# Reading a nanobody interface on a DUF3806 protein, mutation by mutation

A surface that mixes carboxylates with hydrophobic side chains asks two things of a binder: to cover the nonpolar part closely, and to offer partners to the acids that lose water in the process. This was the problem posed by a DUF3806 domain-containing protein from Pseudoduganella, whose sequence here may represent a single domain.

Target sequence: MPDFRELPADLVQDVAEYSRLGADFLQLDLDERPKAIIEAITAFIRKLKEEGGTLEEEQIIGIGALIGQQYVRRFGWHWAMVNFDEDGDDDNYFACVLPADNSLSNNPIHWVRETLKNPHSTNILLNFNMVESGVRPTVPNQAMGFY

Starting nanobody (VHH, 126 residues): QVQLQESGGGLVQAGGSLRLSCAASGSTVSPLLVGWYRQAPGKEREFVAGIRFSGSTNYADSVKGRFTISRDNAKNTVYLQMNSLKPEDTAVYYCAVADDPFYRGVLYNADAFGYWGQGTQVTVSS

Co-folded model of the target and the binder:
């Protein structure tokens, strides 16, 4: 069973600043509709991959935080520190976005990295639409990876 | 994408001080989780100090009160000020950047860090 803790105050601040960096990089207004921001990110990543481009670490971090914030804004998801309690592992925690029942988890920085590796898949908008339509697992406190 | 170069190591007498530098290139350093690690001969690599985007810092118990991590964003550089050095501080010191800047671990496992410098030797004579 995963363990959940509140996001520490310094990481709450970091999420906000990272989101600003991501929006600034993509020349987006943070007040845009969440879906419009997700659409812009999806289109940007698709074009980047078509052109064989790469991102700096700062850009990956910013885009990831920006994605996560749109799930907070649109669906009422929340950030939490999650320890997935894998066999024999120490107390390692990562910030993820999760629905209120913690049934799912998404580490959006990890998600951006994995999306960039996959030449044939840019699933960000599709995932957003699935949550919006209600098509998702609902078993509480499993923190099931949802990408 | 990020490259790290340590400098400032050397030989120092017990009770002395050194300042290590970690110059970053290929990325801005300020939004990264940057850590210092050290490895003595025959020992596992261990966490020394870390600094986050917010400026929050963490230290290993063995160095707390003696070492200070800091960041100069204008120079894209992270520092480790090491005071009151002891022979047991003798090691190769490495600068590293975490794959995930939100990472937190009780042990600050080195496996969470994907970018490493080549290291700089610190030798503290008794």
């Amino acid at each position: 069973m995963p363990d959940f803790r509140e996001l520490p105050a310094d990481l709450v601040q970091d999420v906000a600043e990272y989101s600003r960096l991501g929006a600034d990089f993509l020349q987006l207004d943070l007040d845009e509709r969440p879906k419009a921001i997700i659409e812009a990110i999806t289109a940007f990543i698709r074009k980047l991959k078509e052109e064989g481009g790469t991102l700096e670490e700062e850009q990956i971090i910013g885009i990831g935080a920006l994605i996560g914030q749109q799930y907070v804004r649109r669906f009422g998801w929340h950030w939490a520190m999650v320890n997935f309690d894998e066999d024999g592992d120490d107390d390692n925690y990562f910030a993820c976005v999760l629905p209120a029942d913690n049934s799912l988890s998404n580490n959006p920085i990890h998600w951006v990295r994995e999306t960039l590796k996959n030449p044939h898949s840019t699933n960000i908008l599709l995932n957003f639409n699935m949550v919006e339509s209600g098509v998702r697992p609902t078993v509480p406190n499993q923190a099931m990876g949802f990408y | 994408q990020v490259q790290l170069q340590e400098s400032g190591g050397g030989l120092v007498q017990a009770g002395g001080s050194l300042r290590l530098s970690c110059a970053a290139s290929g990325s801005t350093v300020s939004p990264l989780l940057v850590g210092w690690y050290r490895q003595a001969p025959g020992k596992e690599r261990e966490f020394v100090a870390g600094i986050r985007f917010s400026g929050s810092t963490n230290y290993a118990d063995s160095v707390k009160g003696r070492f200070t991590i800091s960041r100069d964003n204008a120079k894209n550089t992270v520092y480790l000020q090491m005071n009151s050095l002891k022979p047991e501080d003798t090691a190769v010191y490495y600068c590293a950047v975490a794959d995930d800047p939100f990472y937190r671990g009780v042990l600050y496992n080195a496996d969470a860090f994907g970018y490493w410098g080549q290291g700089t030797q610190v030798t503290v004579s008794s």

Residues are numbered sequentially along each chain, without an antibody scheme. All structures and outcomes were computed rather than measured, with each effect inferred by comparing predicted interfaces.

The site's nonpolar part included target L11, V15, Y18, L21, I61, A95 and I109. Around it lay the target's acids: D10, D14 and E17 on one helix, E57 and E58 on another, and D89 and D91 in a loop. The nanobody's CDR1 met the second helix, CDR2 lay along the first, and CDR3 stretched from the nonpolar patch to the loop. Each candidate was built on, and compared with, the best design so far, called the parent sequence.

## S27→Y/D99→E

The calculation strongly disfavored S27→Y/D99→E, and could not place the nanobody reliably. Binder S27 had only grazed target E56, E57 and E58, while binder D99 had hydrogen-bonded to target R113 through its backbone. Both replacements were larger, but without a dependable model neither could be blamed.

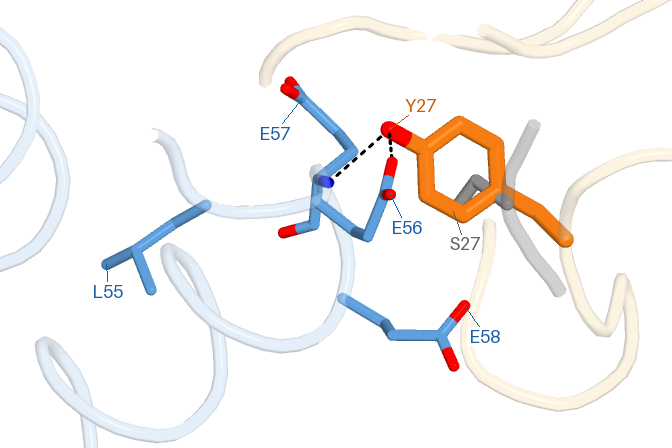
S27→Y near target E56, E57 and E58, with the old side chain gray, the new one orange and target residues blue. Here and below, any dashes link polar atoms that lie close in one sampled model; some don't hold up in repeat predictions, and the text doesn't count them.

## P31→K/D99→Y/L107→R

P31→K/D99→Y/L107→R was predicted to boost binding, and became the parent sequence. In CDR1, K31 kept proline's backbone hydrogen bond to target Y18 and its contact with E58, while its side chain lay against target L21. In CDR3, Y99 retained the backbone bond to target R113, and R107 formed a salt bridge with target D91 where leucine had made no lasting contact.

Binder S27 and T28 also gained hydrogen bonds to target E58, although binder D100 lost one to target N107. Adding two positive charges and removing a negative one plausibly suited this acidic surface, but the three contributions could not be separated.

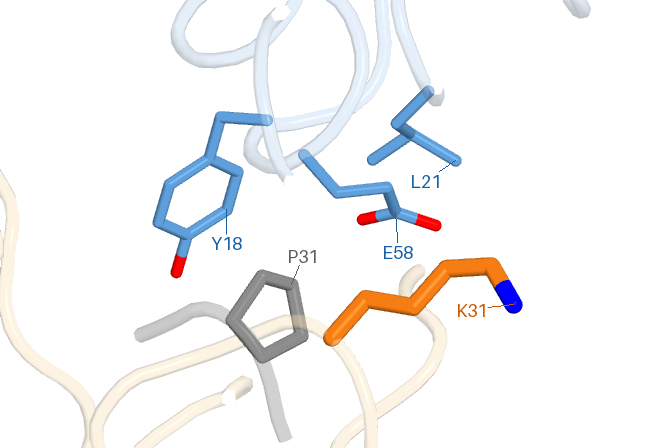
P31→K beside target Y18, L21 and E58.

## L32→Q/Y99→N

With L32→Q/Y99→N, predicted affinity decreased sharply. Binder L32 had rested against target E57 and E58, whereas glutamine only brushed them. Binder N99 preserved the backbone bond to target R113, so the visible loss was at position 32, where leucine may have fitted well against the glutamates' methylene groups.

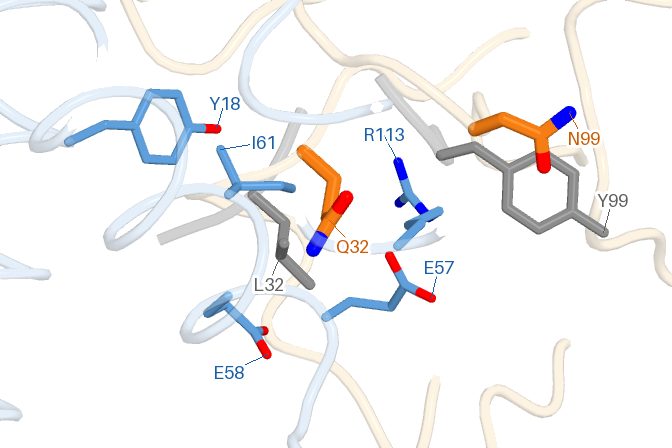
L32→Q/Y99→N with target Y18, E57, E58, I61 and R113.

## K31→M/L32→I/P101→Y

The K31→M/L32→I/P101→Y candidate ranked far lower, with no trustworthy binding mode. It removed the binder's charge near target E58, moved the branch point of residue 32, and replaced a proline that had nestled against target Y18 and I61. Tyrosine is both bulkier and less restrictive of the backbone, though its share of the loss was unknown.

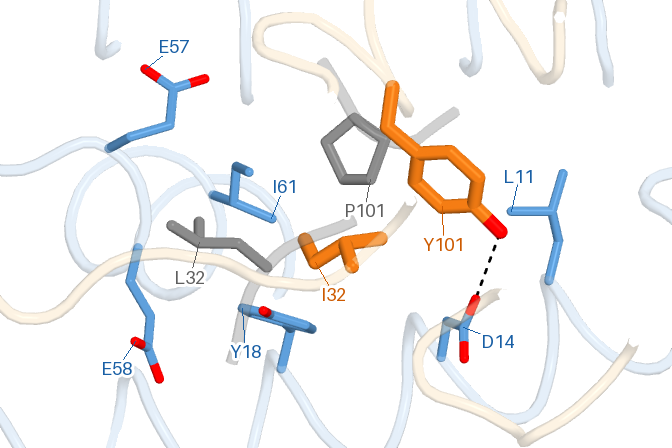
P101→Y and L32→I among target Y18, E57, E58 and I61.

## L32→R/S56→R

L32→R/S56→R was predicted to diminish binding greatly, and the pose became uncertain. The binder gave up leucine's contacts with target E57 and E58 and serine's hydrogen bond to target D10. Both arginines were introduced beside acids, so opposite charge alone was evidently insufficient; the long side chains may have lacked room.

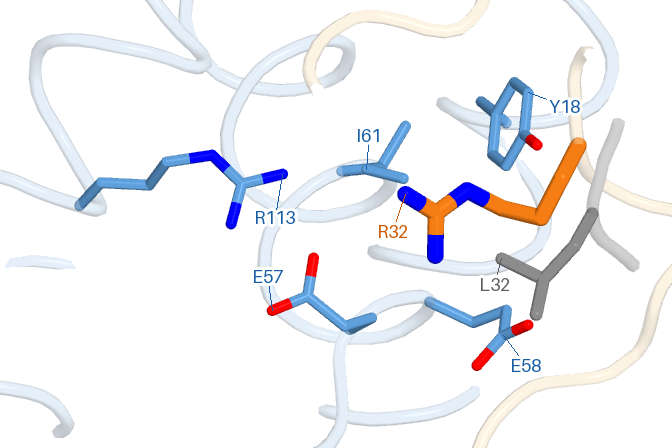
L32→R near target Y18, E57, E58 and I61.

## P101→F/Y115→F

P101→F/Y115→F fell far below the parent sequence in the ranking and yielded no reliable complex. An aromatic ring again replaced the binder proline that met target Y18 and I61. Meanwhile binder Y115, which had touched and hydrogen-bonded to target E57, lost its hydroxyl. Either crowding or the missing donor could have been responsible.

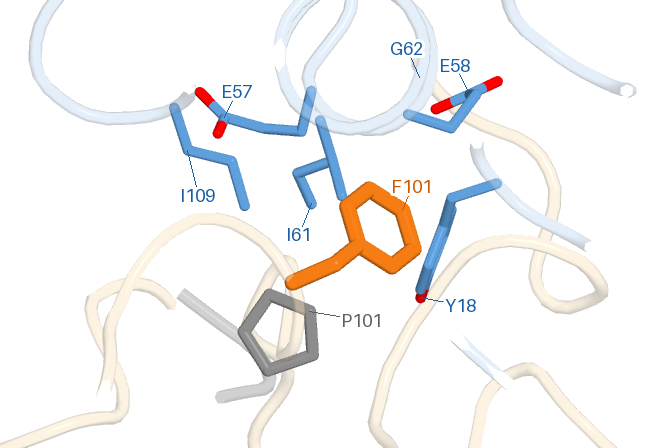
P101→F, overlaid on the earlier design's pose, with target Y18, I61 and I109.

## F102→W/Y115→F

Predicted affinity also dropped steeply for F102→W/Y115→F, whose placement was unresolved. Binder F102 had been surrounded by target L11, D14, V15, Y18, A95 and I109, a largely nonpolar pocket that might not accommodate an indole. Because Y115→F recurred, the missing hydroxyl could equally have explained both this result and the previous one.

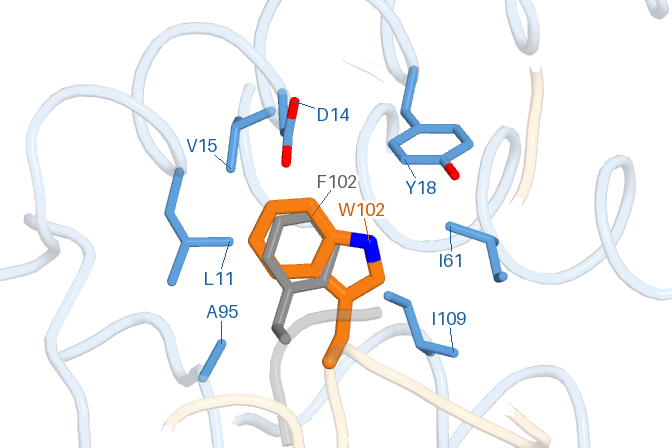
F102→W amid target L11, D14, V15, Y18, A95 and I109.

## K31→Y/S54→Y/R107→N

K31→Y/S54→Y/R107→N was heavily disfavored by the calculation. Binder Y31 kept lysine's contacts and added packing against target Y18. Binder Y54 traded a backbone bond to target D14 for contacts with Q13, D14 and E17, including a hydrogen bond to E17. Binder N107, however, lost the salt bridge to target D91. The extra aromatic contact may have been poor compensation for two positive charges.

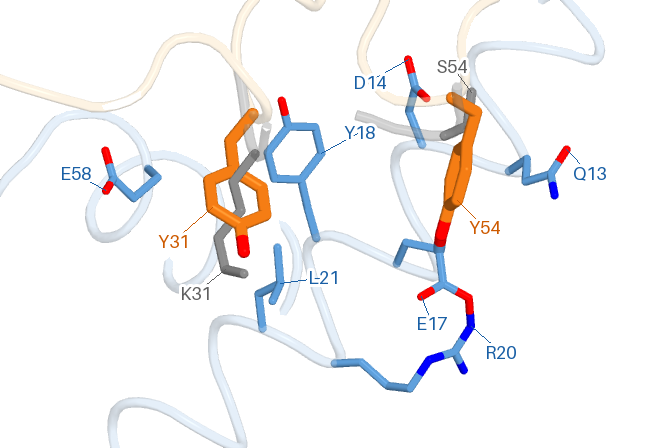
K31→Y/S54→Y along target Q13, D14, E17, Y18, L21 and E58.

## R52→S/S56→T

R52→S/S56→T ranked much lower. Binder R52 had lain against target L11 and formed a salt bridge with D14, which serine could scarcely reach. Binder T56 touched target D10 but no longer hydrogen-bonded to it. CDR2 thus lost polar partners for two aspartates, a likely cost despite new contacts from binder F53 and R104.

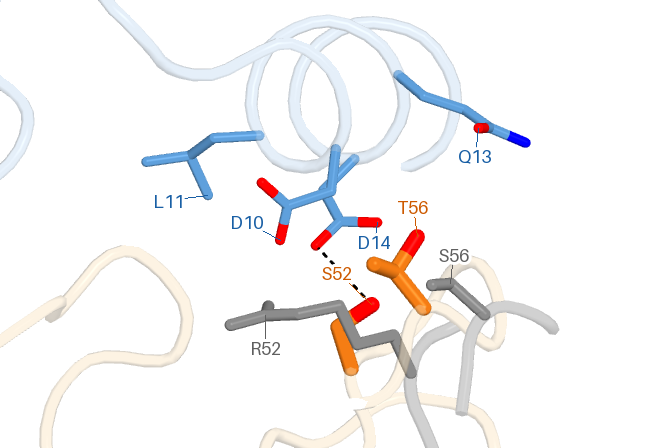
R52→S/S56→T facing target D10, L11 and D14.

## Y103→R/N109→R

Predicted affinity increased with Y103→R/N109→R, and this candidate took over as the parent sequence. Binder R103 maintained tyrosine's hydrogen bond to target N92 and its packing against F94. Binder N109 had hardly reached target D91, but arginine formed a salt bridge with D89 and hydrogen bonds to N92 and the D91 backbone.

Binder V106 gained a backbone bond to target D91, while binder R107 lost its salt bridge there. The new network pointed to R109, whose reach and multiple donors suit an acidic loop, although neither mutation was tested alone.

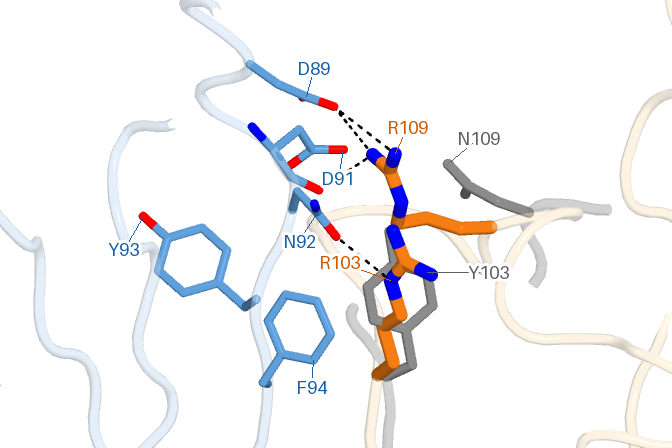
Y103→R/N109→R against target D89, D91, N92 and F94.

## F53→A/S54→H/G105→H

The calculation weighed heavily against F53→A/S54→H/G105→H and found no dependable pose. Alanine removed a binder ring that had covered target E17, Y18 and L21. The histidines added bulk where binder S54 had touched target Q13 and binder G105 had skirted target D91 and Y93. Lost packing and crowding were both plausible.

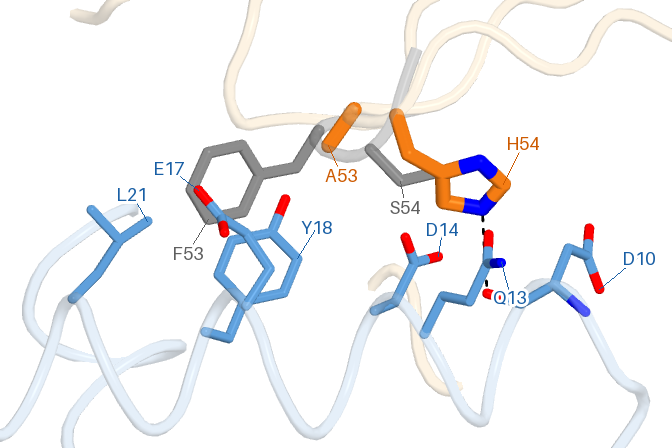
S54→H and F53→A near target Q13, E17, Y18 and L21.

## F53→S/Y115→D

A large decrease in predicted affinity followed F53→S/Y115→D, again without a settled pose. Serine offered little nonpolar surface to target Y18 and L21. Aspartate replaced the binder's hydrogen-bond donor to target E57 with a like charge, which could have been repulsive.

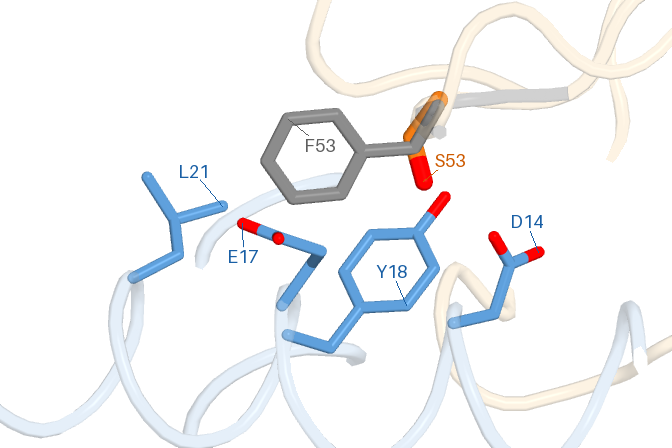
F53→S, superimposed on the earlier design's pose, with target D14, E17, Y18 and L21.

## S54→N/V106→A

S54→N/V106→A ranked lower than the parent sequence. Binder N54 exchanged serine's contact with target Q13 for packing and a hydrogen bond with D14. Binder A106, though, lost the backbone bond to target D91. Since alanine has the same backbone groups, valine may have helped hold that stretch of CDR3 in position.

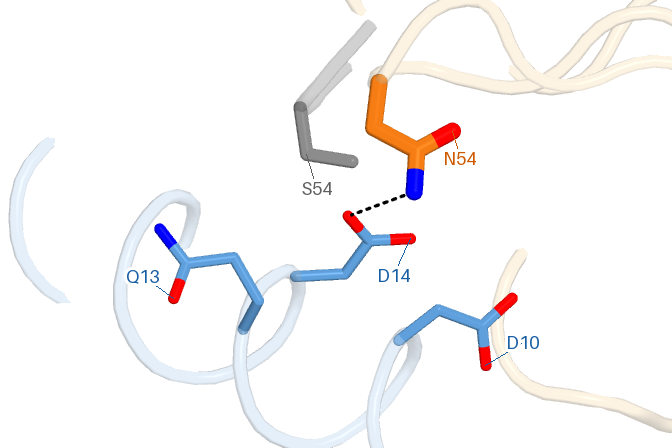
S54→N beside target D10, Q13 and D14.

## R104→E/G105→V

R104→E/G105→V was predicted to diminish binding. Binder R104 had touched target P8, formed a salt bridge with D10 and paired its backbone with Y93; glutamate only skimmed target M81 and Y93. Binder V105 made no stable contact, and binder V106 and R109 each lost a hydrogen bond to the target loop. Charge reversal, the loss of glycine's flexibility, or both may have loosened CDR3.

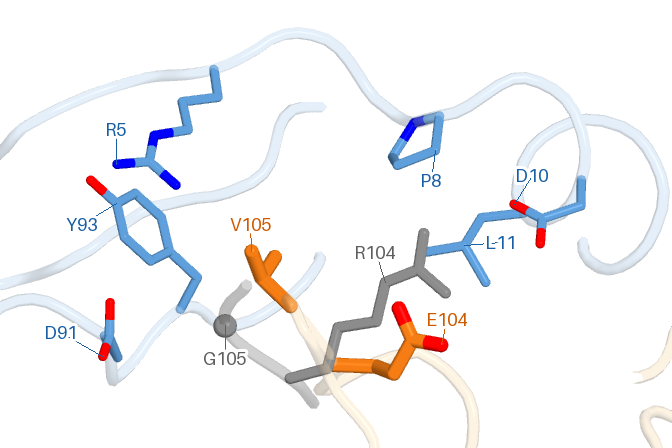
R104→E/G105→V with target P8, D10, D91 and Y93.

## F53→V/Y99→T

The calculation favored F53→V/Y99→T, making it the new parent sequence. Binder V53 retained contact with target E17 and Y18, releasing L21 and gaining D14. Binder T99, like tyrosine, touched target R113 and bonded to it through the backbone. Binder R52 gained a hydrogen bond to the target D10 backbone, while binder S54 left target Q13. A compact hydrophobic residue may have let CDR2 settle better, though threonine could also have contributed.

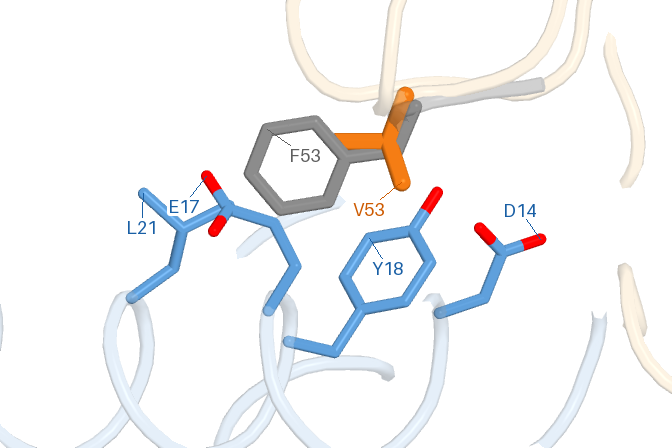
F53→V against target D14, E17, Y18 and L21.

## K31→A/L33→Y/R107→Y

For K31→A/L33→Y/R107→Y, predicted affinity decreased greatly. Binder A31 kept the backbone bond to target Y18 and contact with E58, but lost L21. Neither new tyrosine engaged the target appreciably, although the residues they replaced had done little there either. Binder R52, F102 and R104 each lost a contact, and R104 approached the like-charged target R5. Removing two positive charges again coincided with a worse outcome.

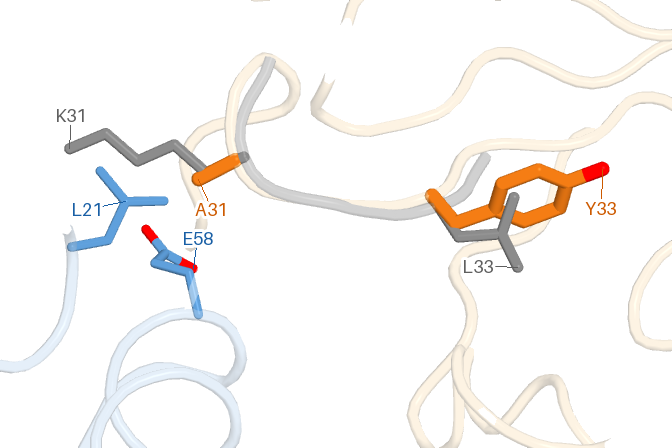
K31→A and L33→Y with target L21 and E58.

## K31→R/L32→F

K31→R/L32→F was strongly disfavored. Binder R31 formed a salt bridge with target E58 but gave up L21 and the backbone bond to Y18. Binder F32 extended leucine's contacts to target I61. Binder T28 lost both hydrogen bonds to target E58, and binder R52 its bond to the D10 backbone, suggesting that the larger residues had disturbed the fit.

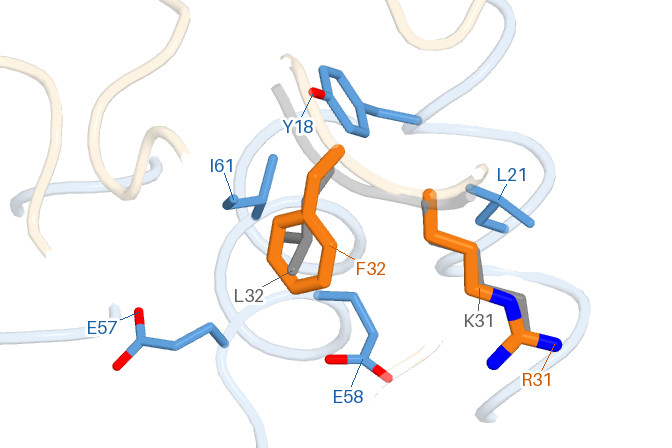
L32→F and K31→R near target Y18, L21, E57, E58 and I61.

## V53→W/P101→A

The V53→W/P101→A candidate ranked far lower. Binder W53 reached target L21 at the expense of D14, and binder R52 again lost its bond to the target D10 backbone. Binder A101 surrendered proline's contacts with target Y18 and I61 and only grazed L11. With a smaller residue faring poorly too, proline's shape or rigidity may have mattered.

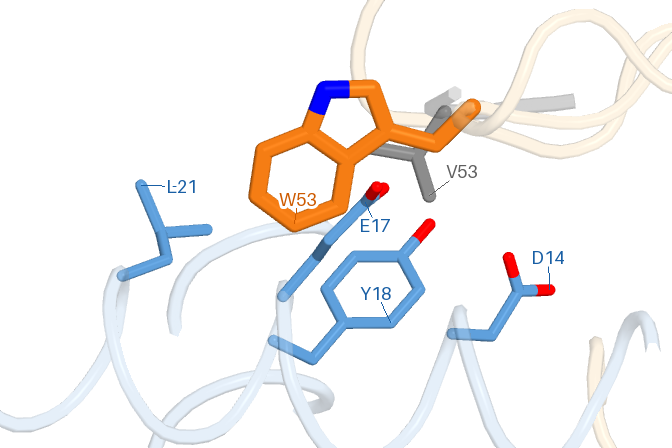
V53→W beside target D14, E17, Y18 and L21.

## The resulting design

The best design came from the F53→V/Y99→T candidate. It carried P31→K, F53→V, D99→T, Y103→R, L107→R and N109→R relative to the start, ranked far higher, and had a confidently predicted interface.

Final sequence: QVQLQESGGGLVQAGGSLRLSCAASGSTVSKLLVGWYRQAPGKEREFVAGIRVSGSTNYADSVKGRFTISRDNAKNTVYLQMNSLKPEDTAVYYCAVATDPFRRGVRYRADAFGYWGQGTQVTVSS

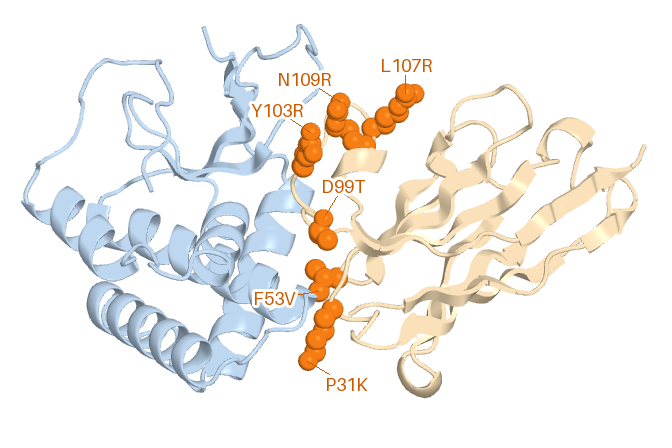
The whole final complex, with the target pale blue, the binder pale orange and side chains differing from the start as orange spheres.

## What this target wants

Although mutations were always tested in groups, the predictions favored a closely fitted nonpolar center: binder F102 in the pocket around target V15, A95 and I109, P101 against target Y18 and I61, and a compact V53 on the first helix. In CDR1, they favored K31 spanning target L21 and E58, with binder L32 against target E57 and E58.

Around that center, they favored well-placed cations and hydrogen-bond donors. Binder R52 and R104 served target D10, with R52 also reaching D14; binder R103 and R109 engaged the loop around target D89 to N92; and binder T28 and Y115 bonded to target E58 and E57, respectively. Binder positions 99 and 106 supplied backbone bonds to target R113 and D91.

The predictions argued against replacing binder L32, P101 or F102, shrinking residue 53 to alanine or serine, removing the Y115 hydroxyl, and stripping or reversing positive charges. An added salt bridge or aromatic contact was not enough when existing interactions were lost in exchange.